The target is an HPt domain-containing protein from Paracoccaceae. The site lies on its helices, where hydrophobic side chains sit among charged and polar ones. The binder is a nanobody, with binding loops CDR1, CDR2 and CDR3. Every structure and outcome here is computed, and no affinity has been measured.

Target sequence: MKRKGNEALRPVVQLRTIEPVKVQEETIAALYAQLGPKAAERLLLNAVEELANTLVAMEAAVAGNDLPGLNAAIGSLVPLARKVGLGALEGVAHDLRTCMKRGDDIAAQAVLARILRLGDRSLSKISNIEDMRG

Starting nanobody: QVQLQESGGGLVQAGGSLRLSCAASGSGIELIVTGWYRQAPGKLRELVAAITIFGGTDYADSVKGRFTISRDNAKNTVYLQMNSLKAEDTAVYYCNALISPRGSANKYWGQGTQVTVSS

Residues are numbered sequentially along each chain, not by an antibody scheme. One stretch of the site runs from target R42 to E59, and another from L116 to D131. Every edit is to the binder, and each variant is built on and compared with the best design so far.

## Positions 56 and 58

In CDR2, the G56 backbone hydrogen-bonds to target D120, and D58 forms a salt bridge with target K125. Do G56->V and D58->I raise, lower or preserve predicted binding?

They lower it sharply, and no reliable pose emerges. Isoleucine cannot form the salt bridge, and branched valine may suit the loop less well than flexible glycine.

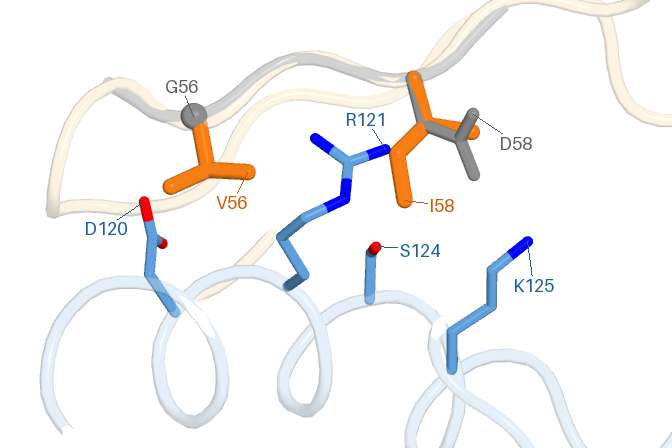
G56->V and D58->I laid onto the earlier pose near target D120 and K125, with old side chains gray, new ones orange and target residues blue. Throughout, dashed lines are the polar contacts of just the one model drawn; only those that persist from model to model count as bonds in the text.

## Edits across the loops

I32 rests against target E49, F54 against L55, V56, E59, D120 and L123, and L98 against L45 and V48. S100 hydrogen-bonds to target E49. With I32->A, F54->L, L98->M and S100->D, would modelled binding get stronger?

No, it would weaken. M98 keeps its partners and L54 gains a backbone bond to target D120, but A32 only grazes the surface. D100 puts a negative charge beside target E49, so repulsion and lost packing are plausible causes.

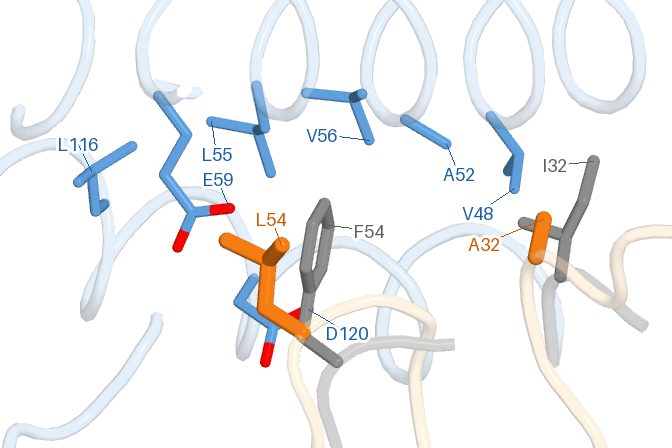
F54->L and I32->A near target V48, A52, L55 and D120.

## Position 56 with CDR3

G56 bonds to target D120, L98 contacts L45 and V48, S104 brushes E49, and N106 hydrogen-bonds to R42. Is a variant with G56->R, L98->F, S104->V and N106->T a weaker or stronger predicted partner?

Much weaker, it appears. No convincing pose is found. Extra bulk at 56 or 98 could crowd the interface, but the edits cannot be separated.

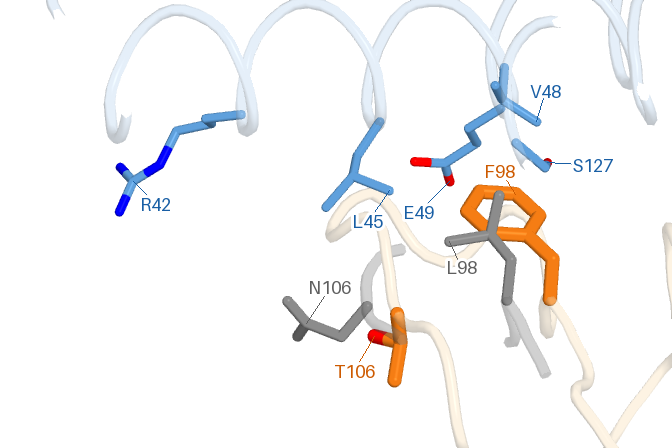
L98->F and N106->T near target R42, L45 and V48.

## Positions 104 and 105

In CDR3, S104 brushes target E49, while A105 lies against E49 and bonds through its backbone to E49 and R42. Does the variant with S104->R and A105->V lose predicted affinity?

No, it gains affinity, and both edits carry forward. V105 loses the bond to target E49 but keeps the one to R42 and now packs on L45 too. R104 leans on target R42 despite their like charges. The added hydrophobic contact may explain the gain.

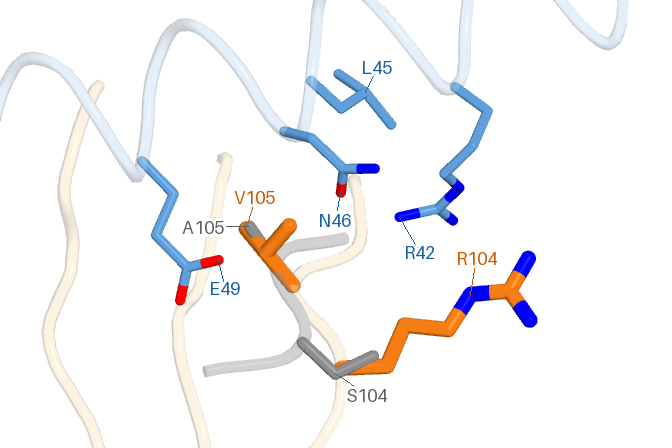
A105->V and S104->R near target R42, L45 and E49.

## Positions 33 and 106

V33 in CDR1 sits against target L123, S124 and S127, and N106 hydrogen-bonds to target R42. What do V33->A and N106->L do to predicted binding?

They lower it greatly. Both new residues make only glancing contact, and binder K107 loses its hold on target L45 and S127. Alanine probably leaves a gap, and leucine's side chain cannot hydrogen-bond.

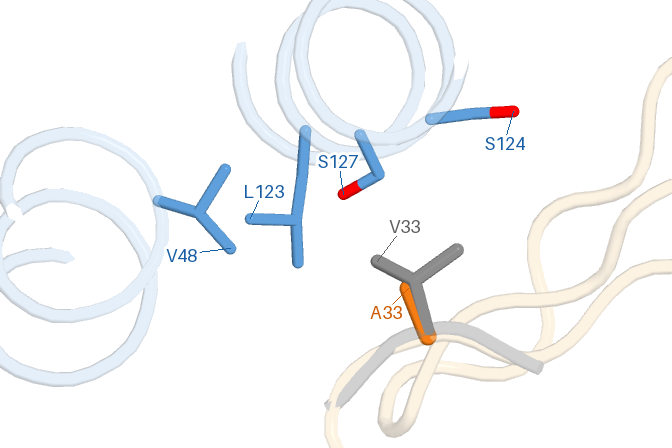
V33->A near target L123, S124 and S127.

## Position 30 with CDR2

E30 has no lasting contact. F54 covers target A52, L55, V56, D120 and L123, G56 bonds to D120, and D58 pairs with K125. Would E30->R, F54->L, G56->S and D58->E strengthen modelled binding?

Yes, and all are carried forward. R30 hydrogen-bonds to target N53. L54 packs on target L116 and D120 and bonds to D120 through its backbone, while S56 adds a side-chain bond to the same aspartate. E58 gives up the salt bridge. Better hydrogen bonding around target D120 likely helps, though no edit is isolated.

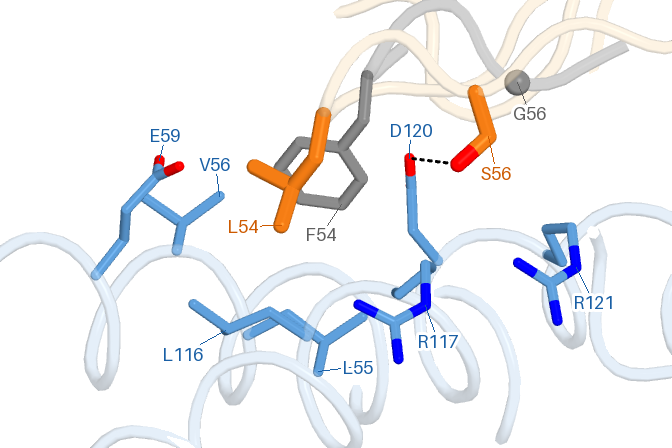
F54->L and G56->S near target L55, L116 and D120.

## Positions 55 and 104

The G55 backbone bonds to target D120, and R104 leans on target R42. Do G55->N and R104->T make a weaker or stronger predicted partner?

Apparently neither, so they are not kept. N55 preserves the backbone bond, while T104 scarcely reaches target R42. This suggests that the arginine at 104 contributes little.

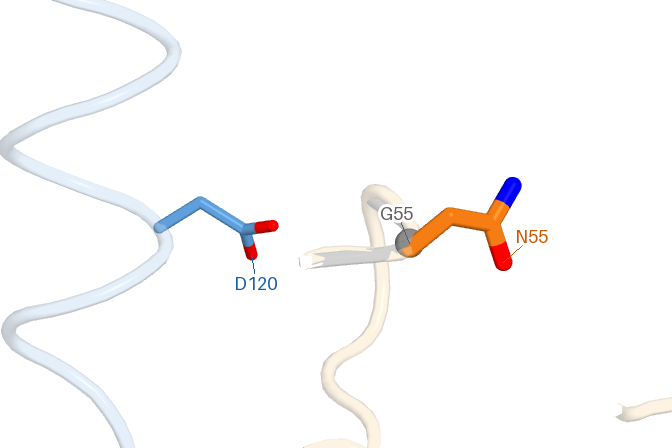
G55->N beside target D120.

## Positions 55 and 56

G55 and S56 both bond to target D120 through their backbones, and S56 also uses its hydroxyl. Do G55->Y and S56->V cost predicted affinity?

Yes, a great deal. Y55 finds no stable partner, V56 merely rests on target D120, and neighboring L54 loses its backbone bond too. The larger side chains seem to disrupt the loop's grip on the aspartate.

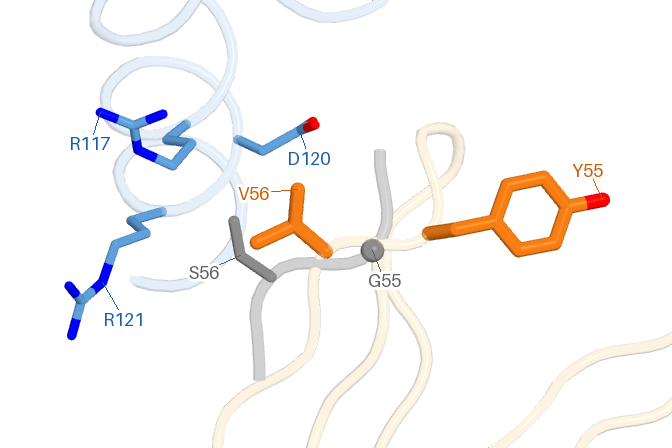
S56->V and G55->Y near target R117, D120 and R121.

## Positions 53 to 56

I53 contacts target A52 and V56, L54 contacts L116, and L54, G55 and S56 all bond to target D120. Do I53->F, L54->V, G55->A and S56->D raise, lower or preserve modelled binding?

They lower it steeply, leaving no trustworthy pose. D56 would bring a negative charge toward target D120, and the other edits may distort the turn.

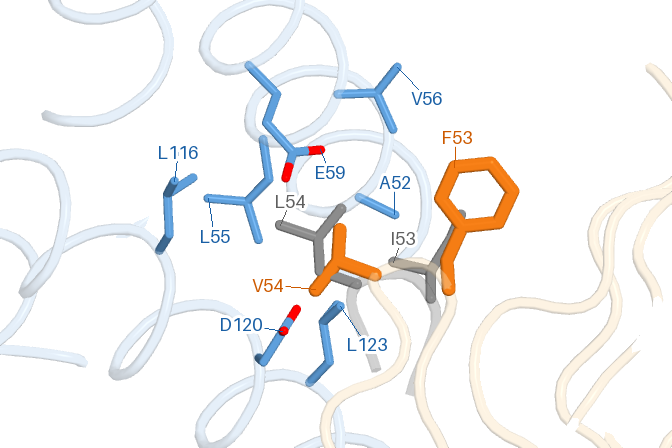
L54->V and I53->F near target A52, V56, L116 and D120.

## Positions 33 and 56

V33 packs against target L123 and S124, and S56 hydrogen-bonds to target D120. If the binder carried V33->K and S56->R, would predicted binding get stronger?

No, it would weaken greatly. K33 bonds to target S124 and N128 but leaves L123. R56 keeps only the backbone bond to target D120, and L54 loses its own. The new polar contacts apparently cannot replace the close fit of the smaller residues.

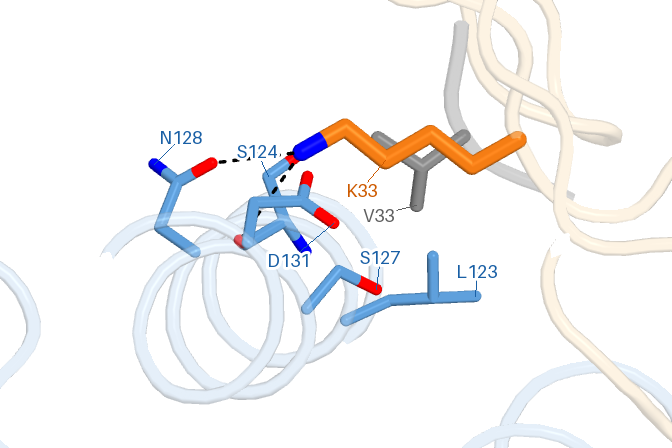
V33->K near target L123, S124 and N128.

## Charges at 104 and 105

R104 lies against target R42, while V105 bonds to R42 and packs on L45 and E49. Is the variant with R104->D and V105->K a weaker or stronger predicted partner?

Neither, it seems, and it is set aside. Both new residues lose steady contact, but binder R102 now reaches target L45 and N46, and S100 bonds to N53. CDR3 appears to compensate by rearranging.

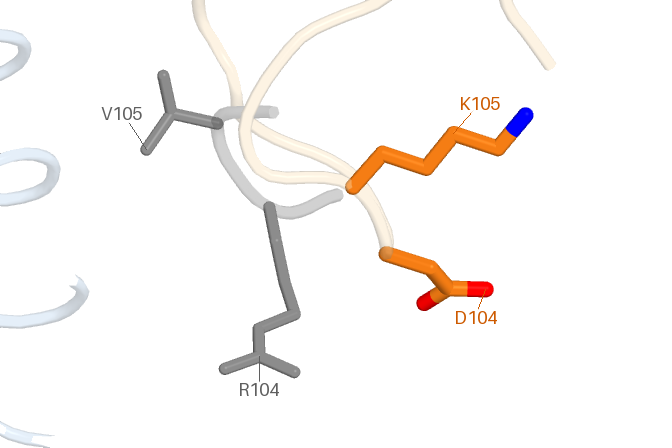
V105->K and R104->D, with the old binder laid onto the new pose and no target residue near enough to draw.

## Positions 31, 54, 56 and 104

L31 has no steady partner. L54 contacts target L116 and D120, S56 bonds to D120, and R104 touches R42. Do L31->S, L54->F, S56->R and R104->S cost predicted affinity?

Yes, heavily. Neither new serine holds the target. F54 regains its broad contact and R56 forms a salt bridge with target D120, but R56 also approaches positive R121. The backbone bonds from 54, 55 and 56 disappear, along with I53's packing, which probably outweighs the salt bridge.

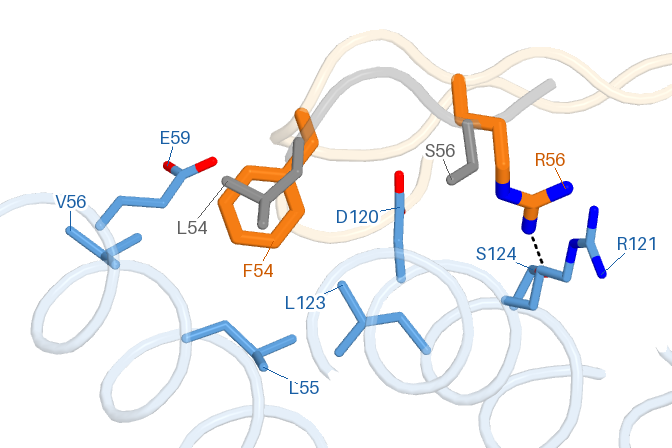
L54->F and S56->R near target L55, D120 and R121.

## Positions 100 and 101

S100 hydrogen-bonds to target E49, which P101 just brushes. Which way do S100->K and P101->K move modelled binding?

Far down. K100 forms a salt bridge with target E49, but K101 finds no lasting partner, and binder I32 and I53 lose hydrophobic contacts. A long side chain at 100, or the loss of rigid proline, may unsettle the neighboring loops.

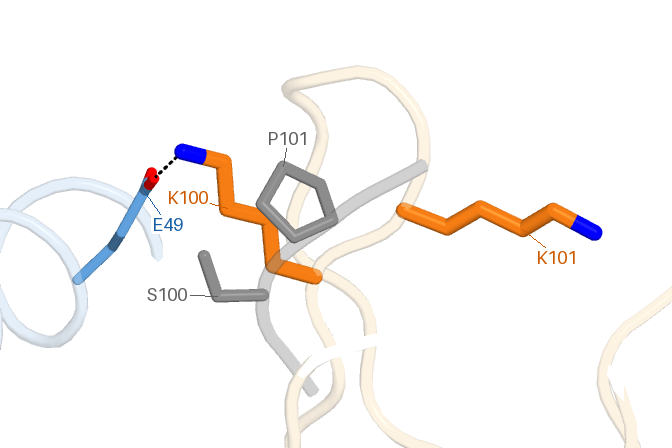
S100->K and P101->K near target E49.

## Positions 52 and 100

T52 hydrogen-bonds to target D120, and S100 to target E49. Would T52->V and S100->E strengthen predicted binding?

No, they would weaken it. V52 packs on target D120 and L123 but has no hydroxyl to bond with. E100 sits beside negative target E49, as aspartate did earlier. Lost hydrogen bonds and repulsion probably both count.

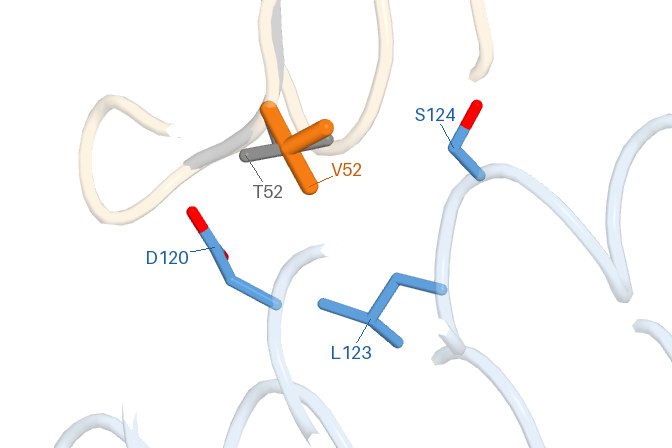
T52->V near target D120, L123 and S124.

## Position 30 with CDR3

R30 bonds to target N53, P101 brushes E49, R102 has no steady contact, and R104 leans on R42. Do R30->M, P101->V, R102->G and R104->I make a weaker or stronger predicted partner?

Apparently neither, so the best design so far stands. M30 only skims the target, and the other new residues make no lasting contact. These positions look peripheral. Since proline can go here, the lysines look more suspect in the earlier loss.

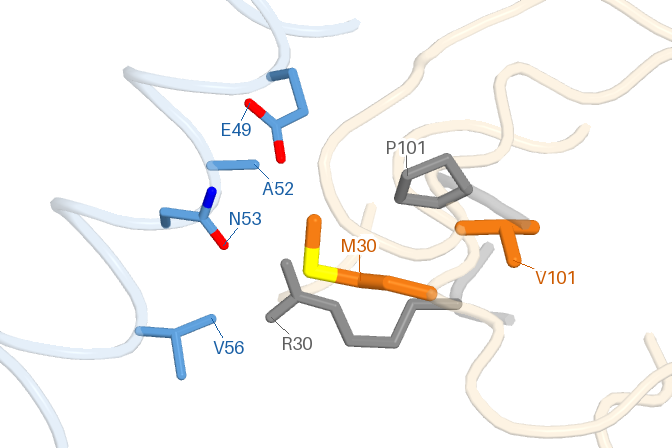
R30->M and P101->V near target E49, A52 and N53.

## Positions 32 and 52

I32 packs against target E49, A52 and L123, and T52 hydrogen-bonds to target D120. Does the variant with I32->L and T52->Y lose predicted affinity?

Yes, by a wide margin. L32 no longer reaches target L123. Y52 spreads over target D120, R121 and S124 without the hydrogen bond, and I53 leaves target V56. The ring may be too large for this spot.

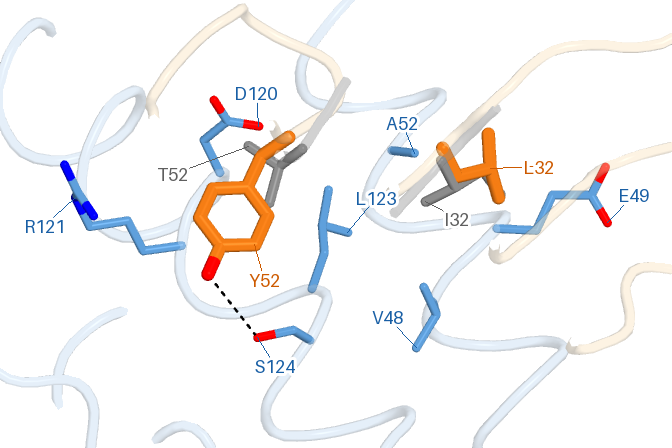
I32->L and T52->Y near target E49, A52, D120 and L123.

## Positions 52 and 98

T52 bonds to target D120, and L98 packs against target L45 and V48. Do T52->S and L98->V raise, lower or preserve modelled binding?

They raise it, and both are kept. S52 bonds to the backbone of target D120 and touches L123, while V98 retains only L45. Binder I53 gains a backbone bond to target D120, and E58 a salt bridge with R121. The smaller side chains may let CDR2 settle closer.

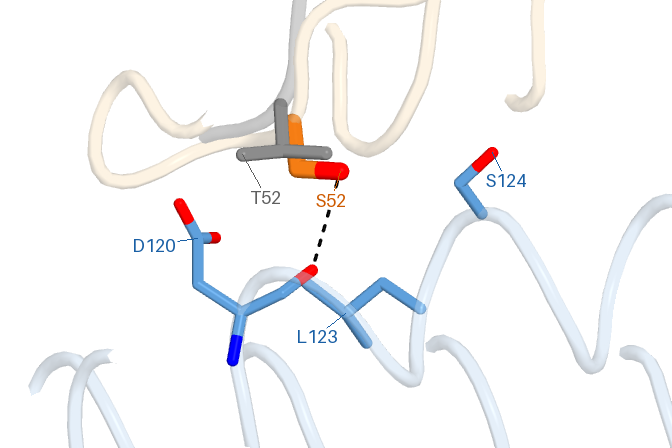
T52->S near target D120, L123 and S124.

## What this target wants

That variant is the best overall, predicted to bind far better than the start, with a confidently modelled interface. It carries E30->R, T52->S, F54->L, G56->S, D58->E, L98->V, S104->R and A105->V.

Final sequence: QVQLQESGGGLVQAGGSLRLSCAASGSGIRLIVTGWYRQAPGKLRELVAAISILGSTEYADSVKGRFTISRDNAKNTVYLQMNSLKAEDTAVYYCNAVISPRGRVNKYWGQGTQVTVSS

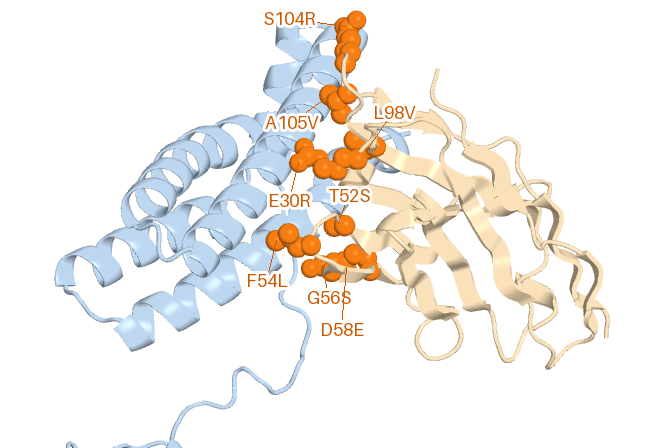
The final complex, with the target pale blue, the binder pale orange and side chains that differ from the start as orange spheres.

The predictions favor a compact CDR2 wrapped around target D120, with backbone bonds from binder 53 to 56 and small hydroxyl side chains at 52 and 56. They favor moderate hydrophobic residues nearby: binder I32, V33 and I53 around target L123, L54 on target L116, and V98 on target L45. Polar contacts complete the interface, with binder S100 meeting target E49, N106 meeting R42, E58 meeting R121, and Y37 and K107 meeting D131. Binder positions 30, 101, 102 and 104 look tolerant, and 105 can change if CDR3 rearranges.

Because edits came in groups, the warnings are inferences. The predictions disfavor valine, arginine or aspartate at binder 56, losing the small hydroxyl side chain at 52, shrinking 32 or 33 to alanine, and a charge at 33 or 100. Even a new salt bridge appears a poor trade when it displaces backbone bonds or hydrophobic packing.